# Mutating a minibinder against CheY

The target was the bacterial chemotaxis protein CheY.

Target sequence: MSRTALIVDDALFIRSLLRSILEMSGYTVVAEAADGGEAVEKYREHAPDVTIMDIVMPLKNGITASIEILSHDEKANIVICSSYGSEEELKNAALMSGAKGVITKPFTAEKVREVVDGVLAEASPPLITEQVAPLP

Starting minibinder: DRRRRRRRRRRNRRELRSEIRRFRRNRTLDFDDFLRFVSPFARYASEDRDLREAAEEVVEFFVELDRRGVPDEEFRENFFFALRFVEEILEQ

Here is the predicted structure of the unmutated complex.
């Protein structure tokens, strides 16, 4: 049972790197998006198990996109991946948006695997979906 | 003229593909190897918009990756993926 991923980042290199890392780690990348609006559309179409979401993108940013996705699917597993701010600032952004993990740029394959696998291991059943991400 | 520029672009891309193959044979792909790769990459990128945009993203990523002091194996893995990325640009 292959877990599916959506990659959202406006930088082509970052999308290419994440795809390579995720595919080597056993994930199926079902779609990519270069802005938040496209991310919302691709999420609705594919219902991926995890979404890697950049913050700073043209048109619709990743925080707004994450909130929009979660308003529709409260069980969505979103991991913020951004160079914006410190890791602490990214954790605060994740709390405000409902994202369940953070990755700072630049990243390593090990870090991506750790965060993504960790978020999916903590995922809750939809039946009791009002919970927030578990405490670290 | 445009014909001369197109010919130079094709030659530059062919030479960069050759450089990529050389780096793939390295047992190590550490930051010193990255710096050696950057020189031909940047030289060809100056005349090739697609390569220039790729170079800016790649260089920024790896300079910061080195500053953070990641383990050599993690650096090498990212470097290998970056070589694939540049090859994909060259196939356009």
């Amino acid at each position: 049972m292959s877990r599916t991923a959506l990659i959202v980042d406006d930088a082509l290199f970052i999308r290419s790197l994440l795809r390579s890392i995720l595919e080597m780690s056993g994930y199926t990348v079902v779609a990519e998006a270069a802005d938040g609006g496209e991310a919302v559309e691709k999420y609705r179409e594919h219902a991926p198990d995890v979404t890697i979401m950049d913050i700073v993108m043209p048109l619709k940013n990743g925080i707004t996109a994450s909130i929009e996705i979660l308003s529709h699917d409260e069980k969505a597993n979103i991991v913020i991946c951004s160079s914006y701010g410190s890791e602490e600032e990214l954790k605060n952004a994740a709390l405000m948006s409902g994202a369940k993990g953070v990755i700072t740029k630049p990243f390593t394959a090990e870090k991506v695997r750790e965060v993504v696998d960790g978020v999916l291991a903590e995922a809750s059943p939809p039946l009791i979906t009002e919970q927030v991400a578990p405490l670290p | 003229d445009r014909r001369r520029r197109r010919r130079r672009r094709r030659r530059n891309r062919r030479e960069l593909r050759s450089e990529i193959r050389r780096f793939r044979r390295n047992r190590t792909l550490d930051f010193d190897d990255f710096l050696r790769f950057v020189s031909p990459f940047a030289r060809y990128a100056s005349e090739d918009r697609d390569l220039r945009e790729a170079a800016e993203e790649v260089v920024e990523f790896f300079v910061e990756l080195d500053r953070r002091g990641v383990p050599d194996e993690e650096f090498r893995e990212n470097f290998f993926f970056a070589l694939r990325f540049v090859e994909e640009i060259l196939e356009q």

All structures and binding effects described here were predicted by computation, and none was measured in a laboratory.

## 1. N78H

I'd call N78H a heavy loser for predicted binding compared with the parent sequence, meaning the best design so far. Asn78, in the binder's fourth helix, had brushed the target's Leu17, Phe107, Thr108 and Ala109. With histidine there, the binder could not be placed reliably on CheY. A rigid ring may have been too bulky for the space between these residues.

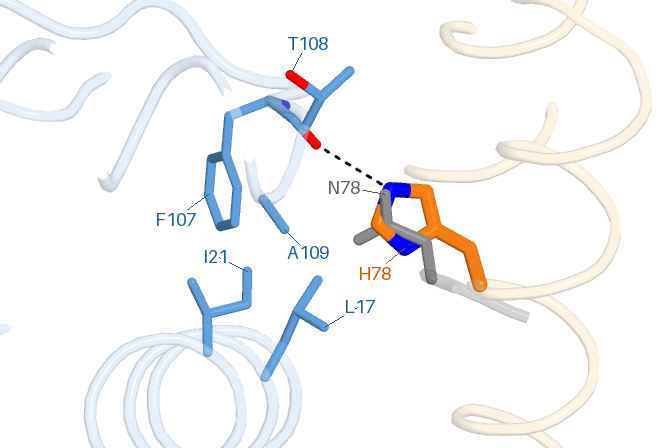
N78H beside the target's Leu17, Ile21 and Phe107 to Ala109, with the old side chain in gray, the new one in orange and target residues in blue. Throughout, dashed lines are the polar contacts of just the one model drawn; a bond that most other predictions lack is treated as absent in the text.

## 2. F61Y

With F61Y, the predicted association with CheY seemed to deteriorate. Phe61, in the binder's third helix, had nestled among the target's Phe13, Ile14, Leu17, Pro106 and Phe107, and the tyrosine variant had no dependable binding position. Tyrosine adds only a hydroxyl, but that group needs both room and a hydrogen-bond partner, which this greasy site probably lacked.

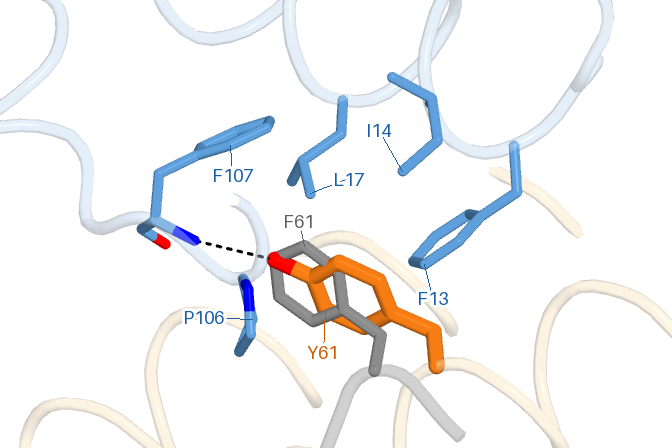
F61Y among the target's Phe13, Ile14, Leu17, Pro106 and Phe107.

## 3. F85M

The F85M variant was predicted to bind much less tightly than the parent sequence. Phe85, in the binder's fourth helix, had rested against Leu12, Phe13 and Ser16 on a target helix. Methionine left the docking uncertain. Although hydrophobic, its flexible chain may have been a poor substitute for a broad, flat ring.

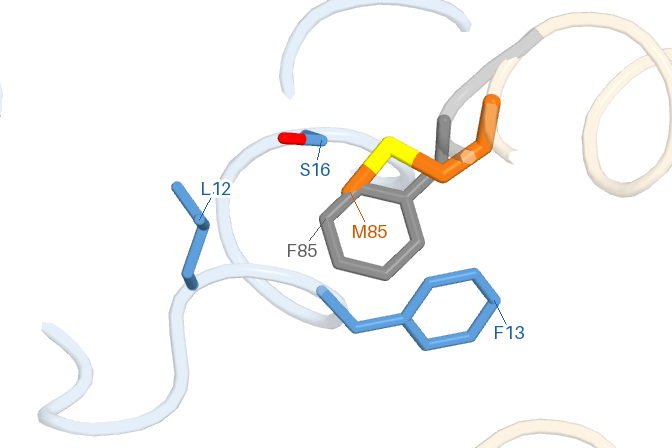
F85M next to the target's Leu12, Phe13 and Ser16.

## 4. F81M

Carrying F81M, the modelled complex appeared far less stable than that of the parent sequence. The binder's Phe81, one turn before Phe85, had covered the target's Leu17, Ser20, Ile21 and Met24. No trustworthy arrangement emerged with methionine, whose slimmer side chain perhaps could not span two turns of the target helix as the ring had.

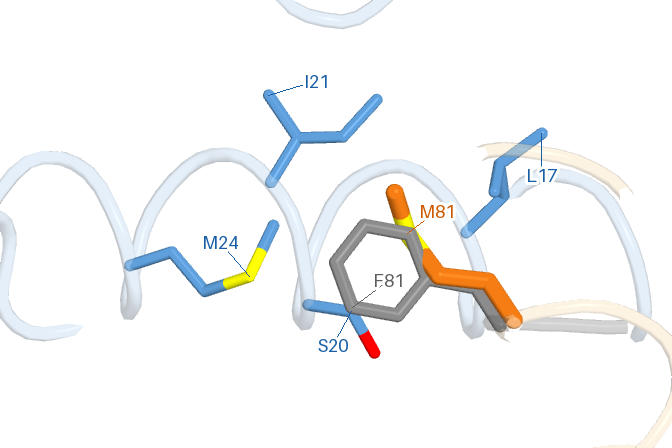
F81M facing the target's Leu17, Ser20, Ile21 and Met24.

## 5. F81Q

I'd call F81Q a big loser for predicted binding. It replaced the same binder ring with a polar amide, and the way the proteins met again became unclear. Glutamine is a poor chemical match for the target's Leu17, Ile21 and Met24. Since nonpolar methionine had also fared badly, the site seemed to need the ring's shape as well as its hydrophobicity.

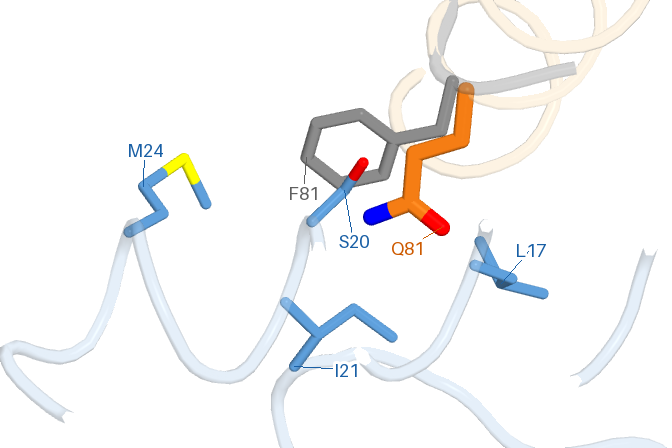
F81Q laid onto the parent's pose, near the target's Leu17, Ser20, Ile21 and Met24.

## 6. F85Y

With F85Y, the computed association seemed to deteriorate sharply. Tyrosine kept an aromatic ring where the binder had met the target's Leu12, Phe13 and Ser16, yet gave no convincing complex. Together with F85M, this suggested a close fit to phenylalanine, in which even an added hydroxyl was costly.

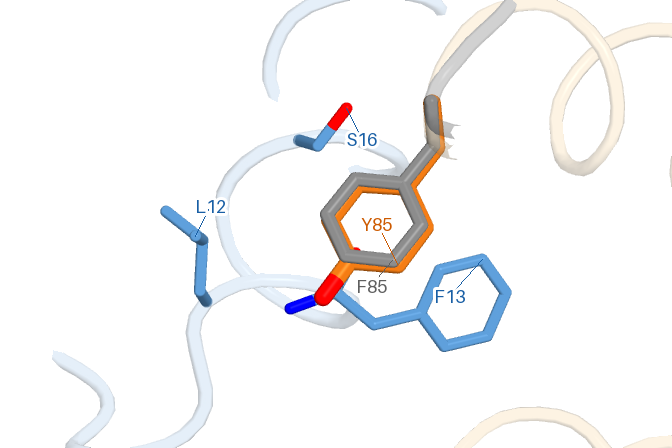
F85Y alongside the target's Leu12, Phe13 and Ser16.

## 7. L65R

The L65R variant was expected to bind far more weakly than the parent sequence. Leu65, in the binder's third helix, had leaned on Pro106 in a target loop. With arginine, the binding geometry was unresolved. Proline offers a small nonpolar surface, which probably suited leucine better than a long side chain whose charge needs water or an acidic partner.

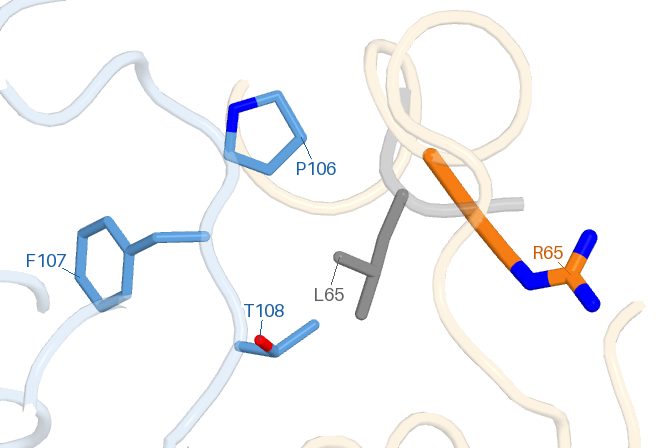
L65R near the target's Pro106, Phe107 and Thr108.

## 8. E57M

Carrying E57M, the predicted complex appeared much less stable. Glu57, in the binder's third helix, had touched the target's Ala11 and Phe13 and hydrogen-bonded to the Phe13 backbone. The methionine variant found no clear seat on CheY. An acidic group may have suited this spot near the start of a target helix, where backbone NH groups tend to be exposed, although the result did not show that this particular bond was essential.

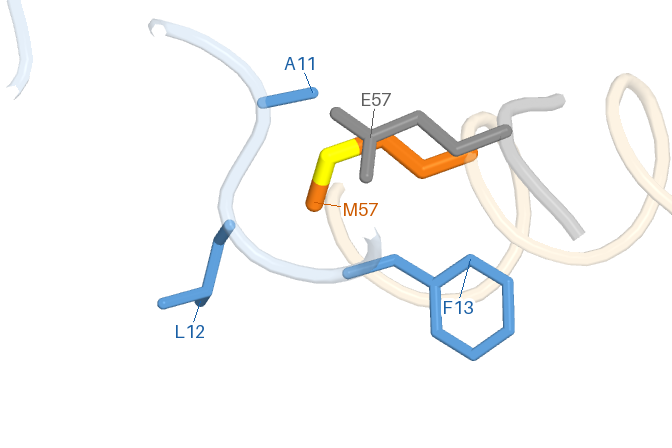
E57M beside the target's Ala11, Leu12 and Phe13.

## 9. E64Y

I'd call E64Y a loser for predicted binding, by a wide margin. Glu64, in the binder's third helix, had lain against the target's Pro106. Aromatic rings often stack well on proline, but tyrosine left the binder's placement in doubt. The cause could have been the extra bulk or the lost negative charge.

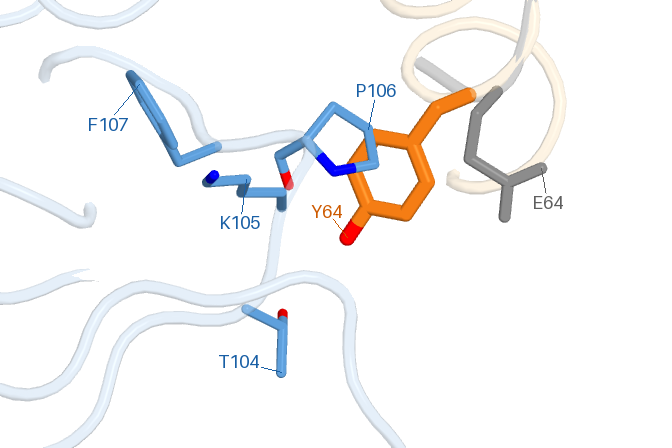
E64Y laid onto the parent's pose, by the target's Thr104, Lys105, Pro106 and Phe107.

## 10. E64M and F81H

With E64M and F81H together, the modelled association seemed to deteriorate severely. On the binder, methionine replaced the acid beside the target's Pro106, and histidine put a smaller, more polar ring in place of the one covering Leu17, Ser20, Ile21 and Met24. No credible docking resulted. Earlier substitutions at both positions had been damaging, so neither mutation could be singled out.

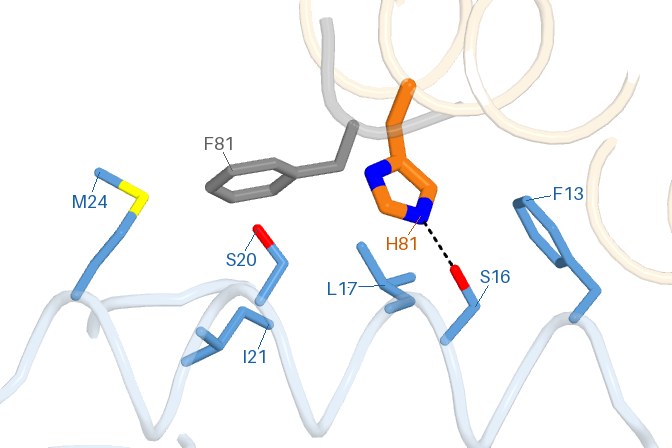
F81H with the target's Phe13, Ser16, Leu17, Ser20, Ile21 and Met24.

## 11. F61W

The F61W variant was predicted to hold CheY far less tightly than the parent sequence did. Tryptophan enlarged the binder ring that had fitted between the target helix bearing Phe13, Ile14 and Leu17 and the loop bearing Pro106 and Phe107. As with tyrosine, the binder had no well-defined position. Both results suggested a pocket with little room beyond phenylalanine.

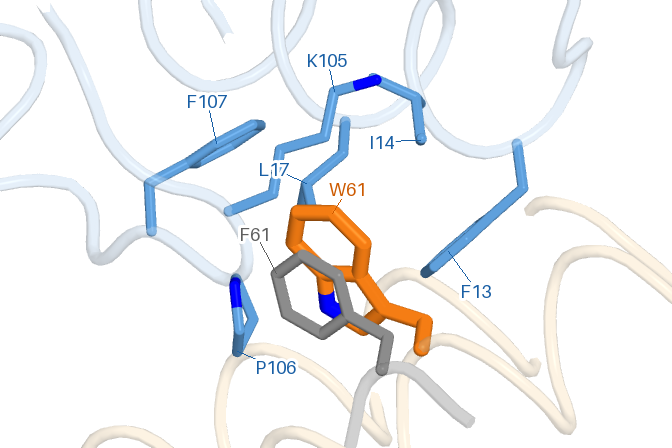
F61W among the target's Phe13, Ile14, Leu17, Lys105, Pro106 and Phe107.

## 12. A82K

Carrying A82K, the computed complex appeared far less stable. Ala82, in the binder's fourth helix, had touched the target's Phe13, which was also surrounded by the binder's Val58, Phe61, Phe62 and Phe85. The lysine variant could not be docked with any certainty. Replacing a methyl group with a long, charged chain probably crowded this hydrophobic cluster.

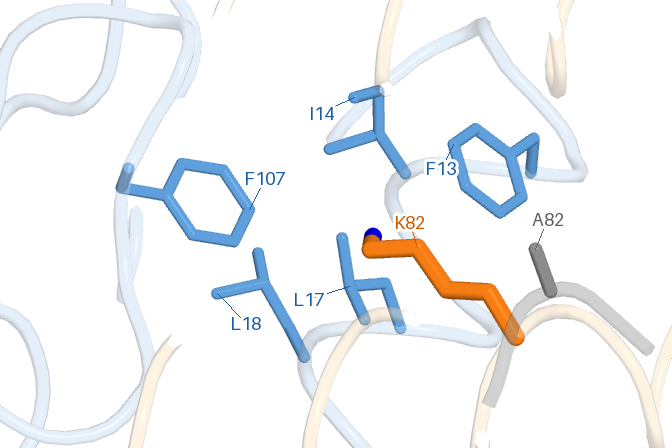
A82K laid onto the parent's pose, near the target's Phe13, Ile14, Leu17, Leu18 and Phe107.

## 13. A54S

I'd call A54S a winner for predicted binding, and this variant became the parent sequence. Ala54, in the binder's third helix, had made no consistent contact with CheY, whereas serine grazed the target's Leu12. Meanwhile, the binder's Glu57 lost both its contact with the target's Phe13 and its hydrogen bond to that residue's backbone. These changes did not readily explain the gain, but they suggested that the bond was dispensable.

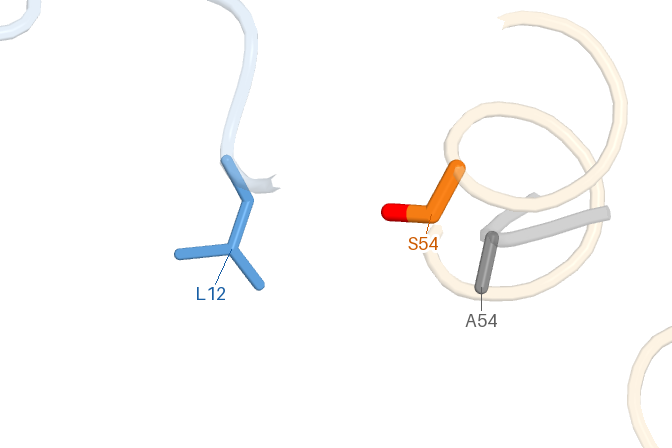
A54S next to the target's Leu12.

## 14. R68W and E74W

With R68W and E74W, the predicted association seemed to deteriorate greatly from that of the new parent sequence. The binder's Arg68, in the third helix, had rested on the target's Pro106. Its Glu74, in the fourth, had met Thr108 and sat close to the like-charged Glu110. Removing that possible repulsion might have helped, but the double variant had no reliable bound arrangement. Two large rings may have overfilled this edge of the interface, though their effects could not be separated.

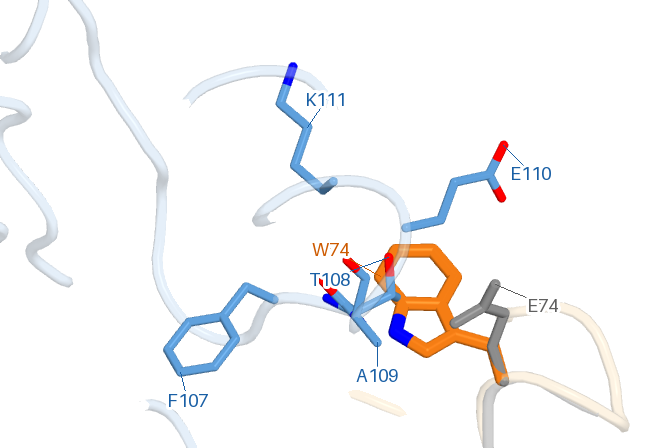
E74W laid onto the parent's pose, beside the target's Phe107, Thr108, Ala109, Glu110 and Lys111.

## 15. E64D

The E64D variant was expected to bind about as tightly as the parent sequence, and it was not carried forward. The shorter acid still lay against the target's Pro106, while the binder's Arg68 gained hydrogen bonds to Thr104 and the Pro106 backbone, with no clear net benefit. Set against E64Y, this suggested that position 64 accommodated a modestly sized acid better than a large ring.

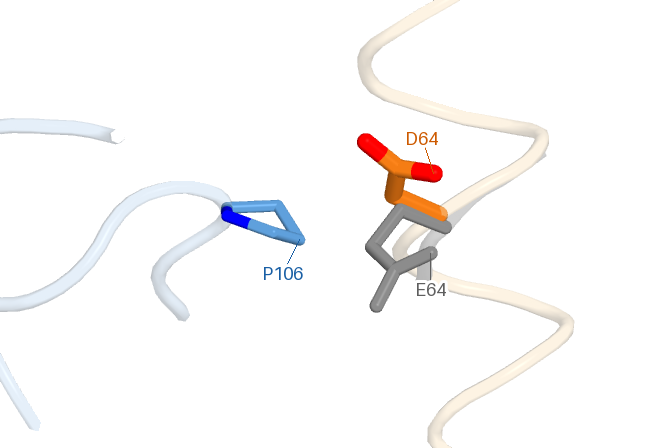
E64D against the target's Pro106.

## 16. E57D and R84K

Carrying E57D and R84K, the modelled complex appeared more stable, and both mutations joined the parent sequence. The binder's Glu57 had rested on the target's Ala11, whereas aspartate only brushed Ala11 and Phe13. In the binder's fourth helix, Arg84 had lacked a lasting target contact, and lysine just reached Ser20. Each mutation kept its charge in a smaller side chain, which may have fitted the rim better. The light contacts explained little, however, and neither mutation could be credited alone.

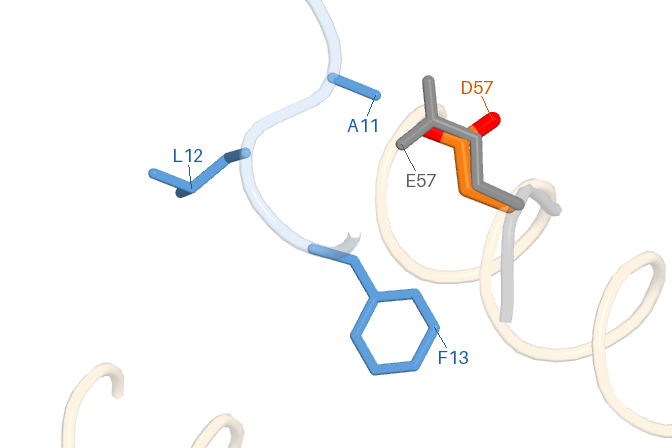
E57D near the target's Ala11, Leu12 and Phe13.

## 17. E73S

I'd call E73S neutral for predicted binding, and the parent sequence kept its glutamate. Neither side chain at this position in the binder's fourth helix made a persistent contact with CheY. That probably explained why shortening it and removing its charge mattered so little.

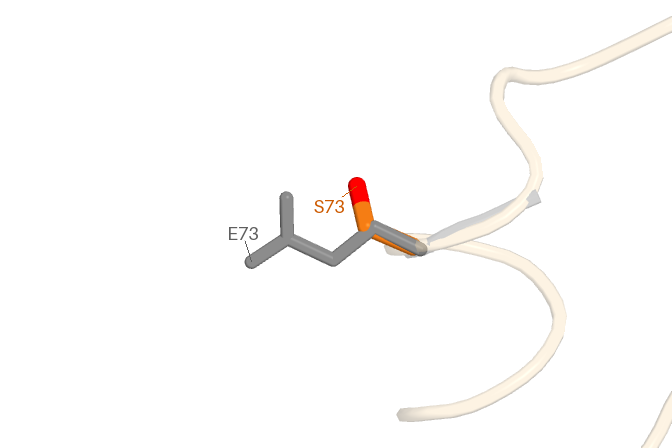
E73S, with no target residue close enough to be drawn.

## 18. E77L

With E77L, the predicted association seemed to improve, so leucine was kept in the parent sequence. Position 77, in the binder's fourth helix, lay against the target's Met24 both before and after. Leucine plausibly gave that nonpolar side chain a better partner than a charged glutamate. Nearby, the binder's Glu74 gained a hydrogen bond to the target's Glu110 backbone and Asn78 settled against Leu17, so some of the benefit may have been indirect.

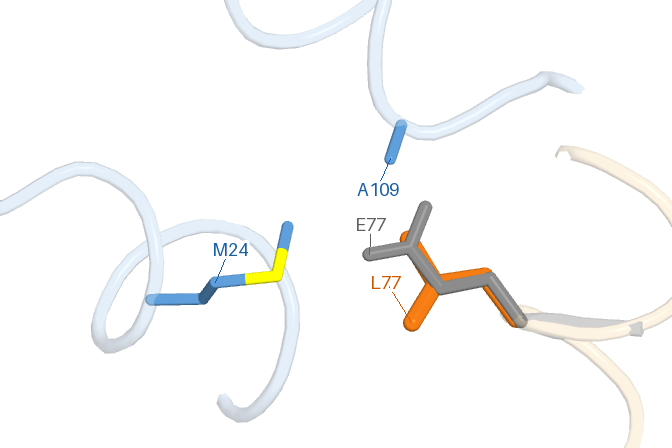
E77L with the target's Met24 and Ala109.

## 19. N78F

The N78F variant was predicted to bind much less tightly than the parent sequence and was dropped. The binder's Asn78 had touched the target's Leu17 and hydrogen-bonded to the Phe107 backbone. Phenylalanine reached Leu17, Ile21, Phe107 and Thr108, but could not make that bond. The binder also lost hydrogen bonds from Arg68 to the Lys105 backbone and from Glu74 to the Glu110 backbone, along with Val70's contact with Thr108. Consistent with the histidine result, a ring here seemed too large, perhaps pushing the binder away from the target loop.

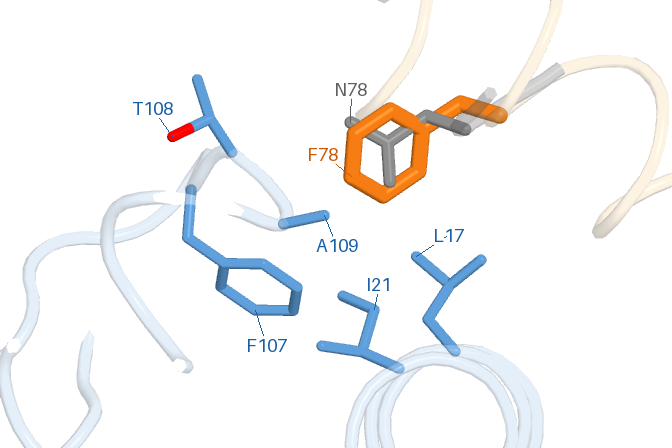
N78F among the target's Leu17, Ile21, Phe107, Thr108 and Ala109.

## What the predictions favored against CheY

The best design came from variant 18 and carried A54S, E57D, E77L and R84K. Its interface was modelled with confidence, and its predicted binding was far better than that of the starting minibinder.

Final sequence: DRRRRRRRRRRNRRELRSEIRRFRRNRTLDFDDFLRFVSPFARYASEDRDLRESAEDVVEFFVELDRRGVPDEEFRLNFFFALKFVEEILEQ

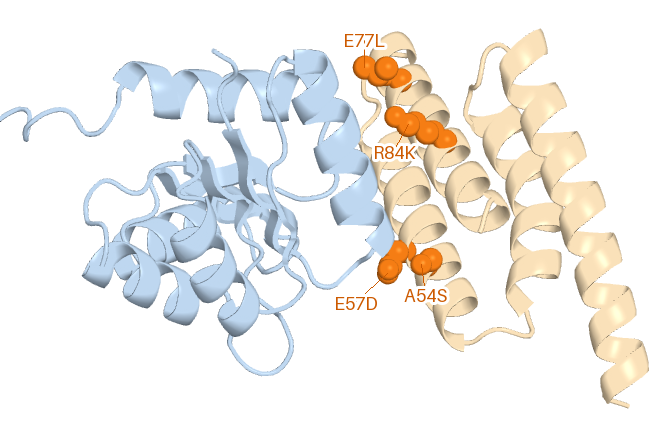
The final complex, with CheY in pale blue, the binder in pale orange and side chains that differ from the start as orange spheres.

The predictions favored a hydrophobic core built on three binder phenylalanines. Phe61 filled the pocket between the target helix and the Pro106 loop, Phe81 covered Leu17, Ser20, Ile21 and Met24, and Phe85 met Leu12, Phe13 and Ser16. Every replacement tried at these positions fared worse, even other aromatics. The binder's Val58, Phe62 and small Ala82 completed the enclosure of the target's Phe13, while nonpolar Leu65 and Leu77 suited Pro106 and Met24, respectively.

Along the target loop, the favored design kept a compact, polar Asn78 bonded to the Phe107 backbone. The binder's Arg68 bonded to the backbone of Lys105, its Glu74 to those of Ala109 and Glu110, and its Val70 touched Thr108. At the binder's rim, the predictions favored serine at 54 and acids at 57 and 64, with Asp57 and Lys84 supported only as a pair.

The changes to avoid, by these predictions, were long positive side chains at binder positions 65 and 82, methionine at 57, rings at 64 or 78, and paired tryptophans at 68 and 74. The computed gains came from modest changes around the edge that left the phenylalanine core intact.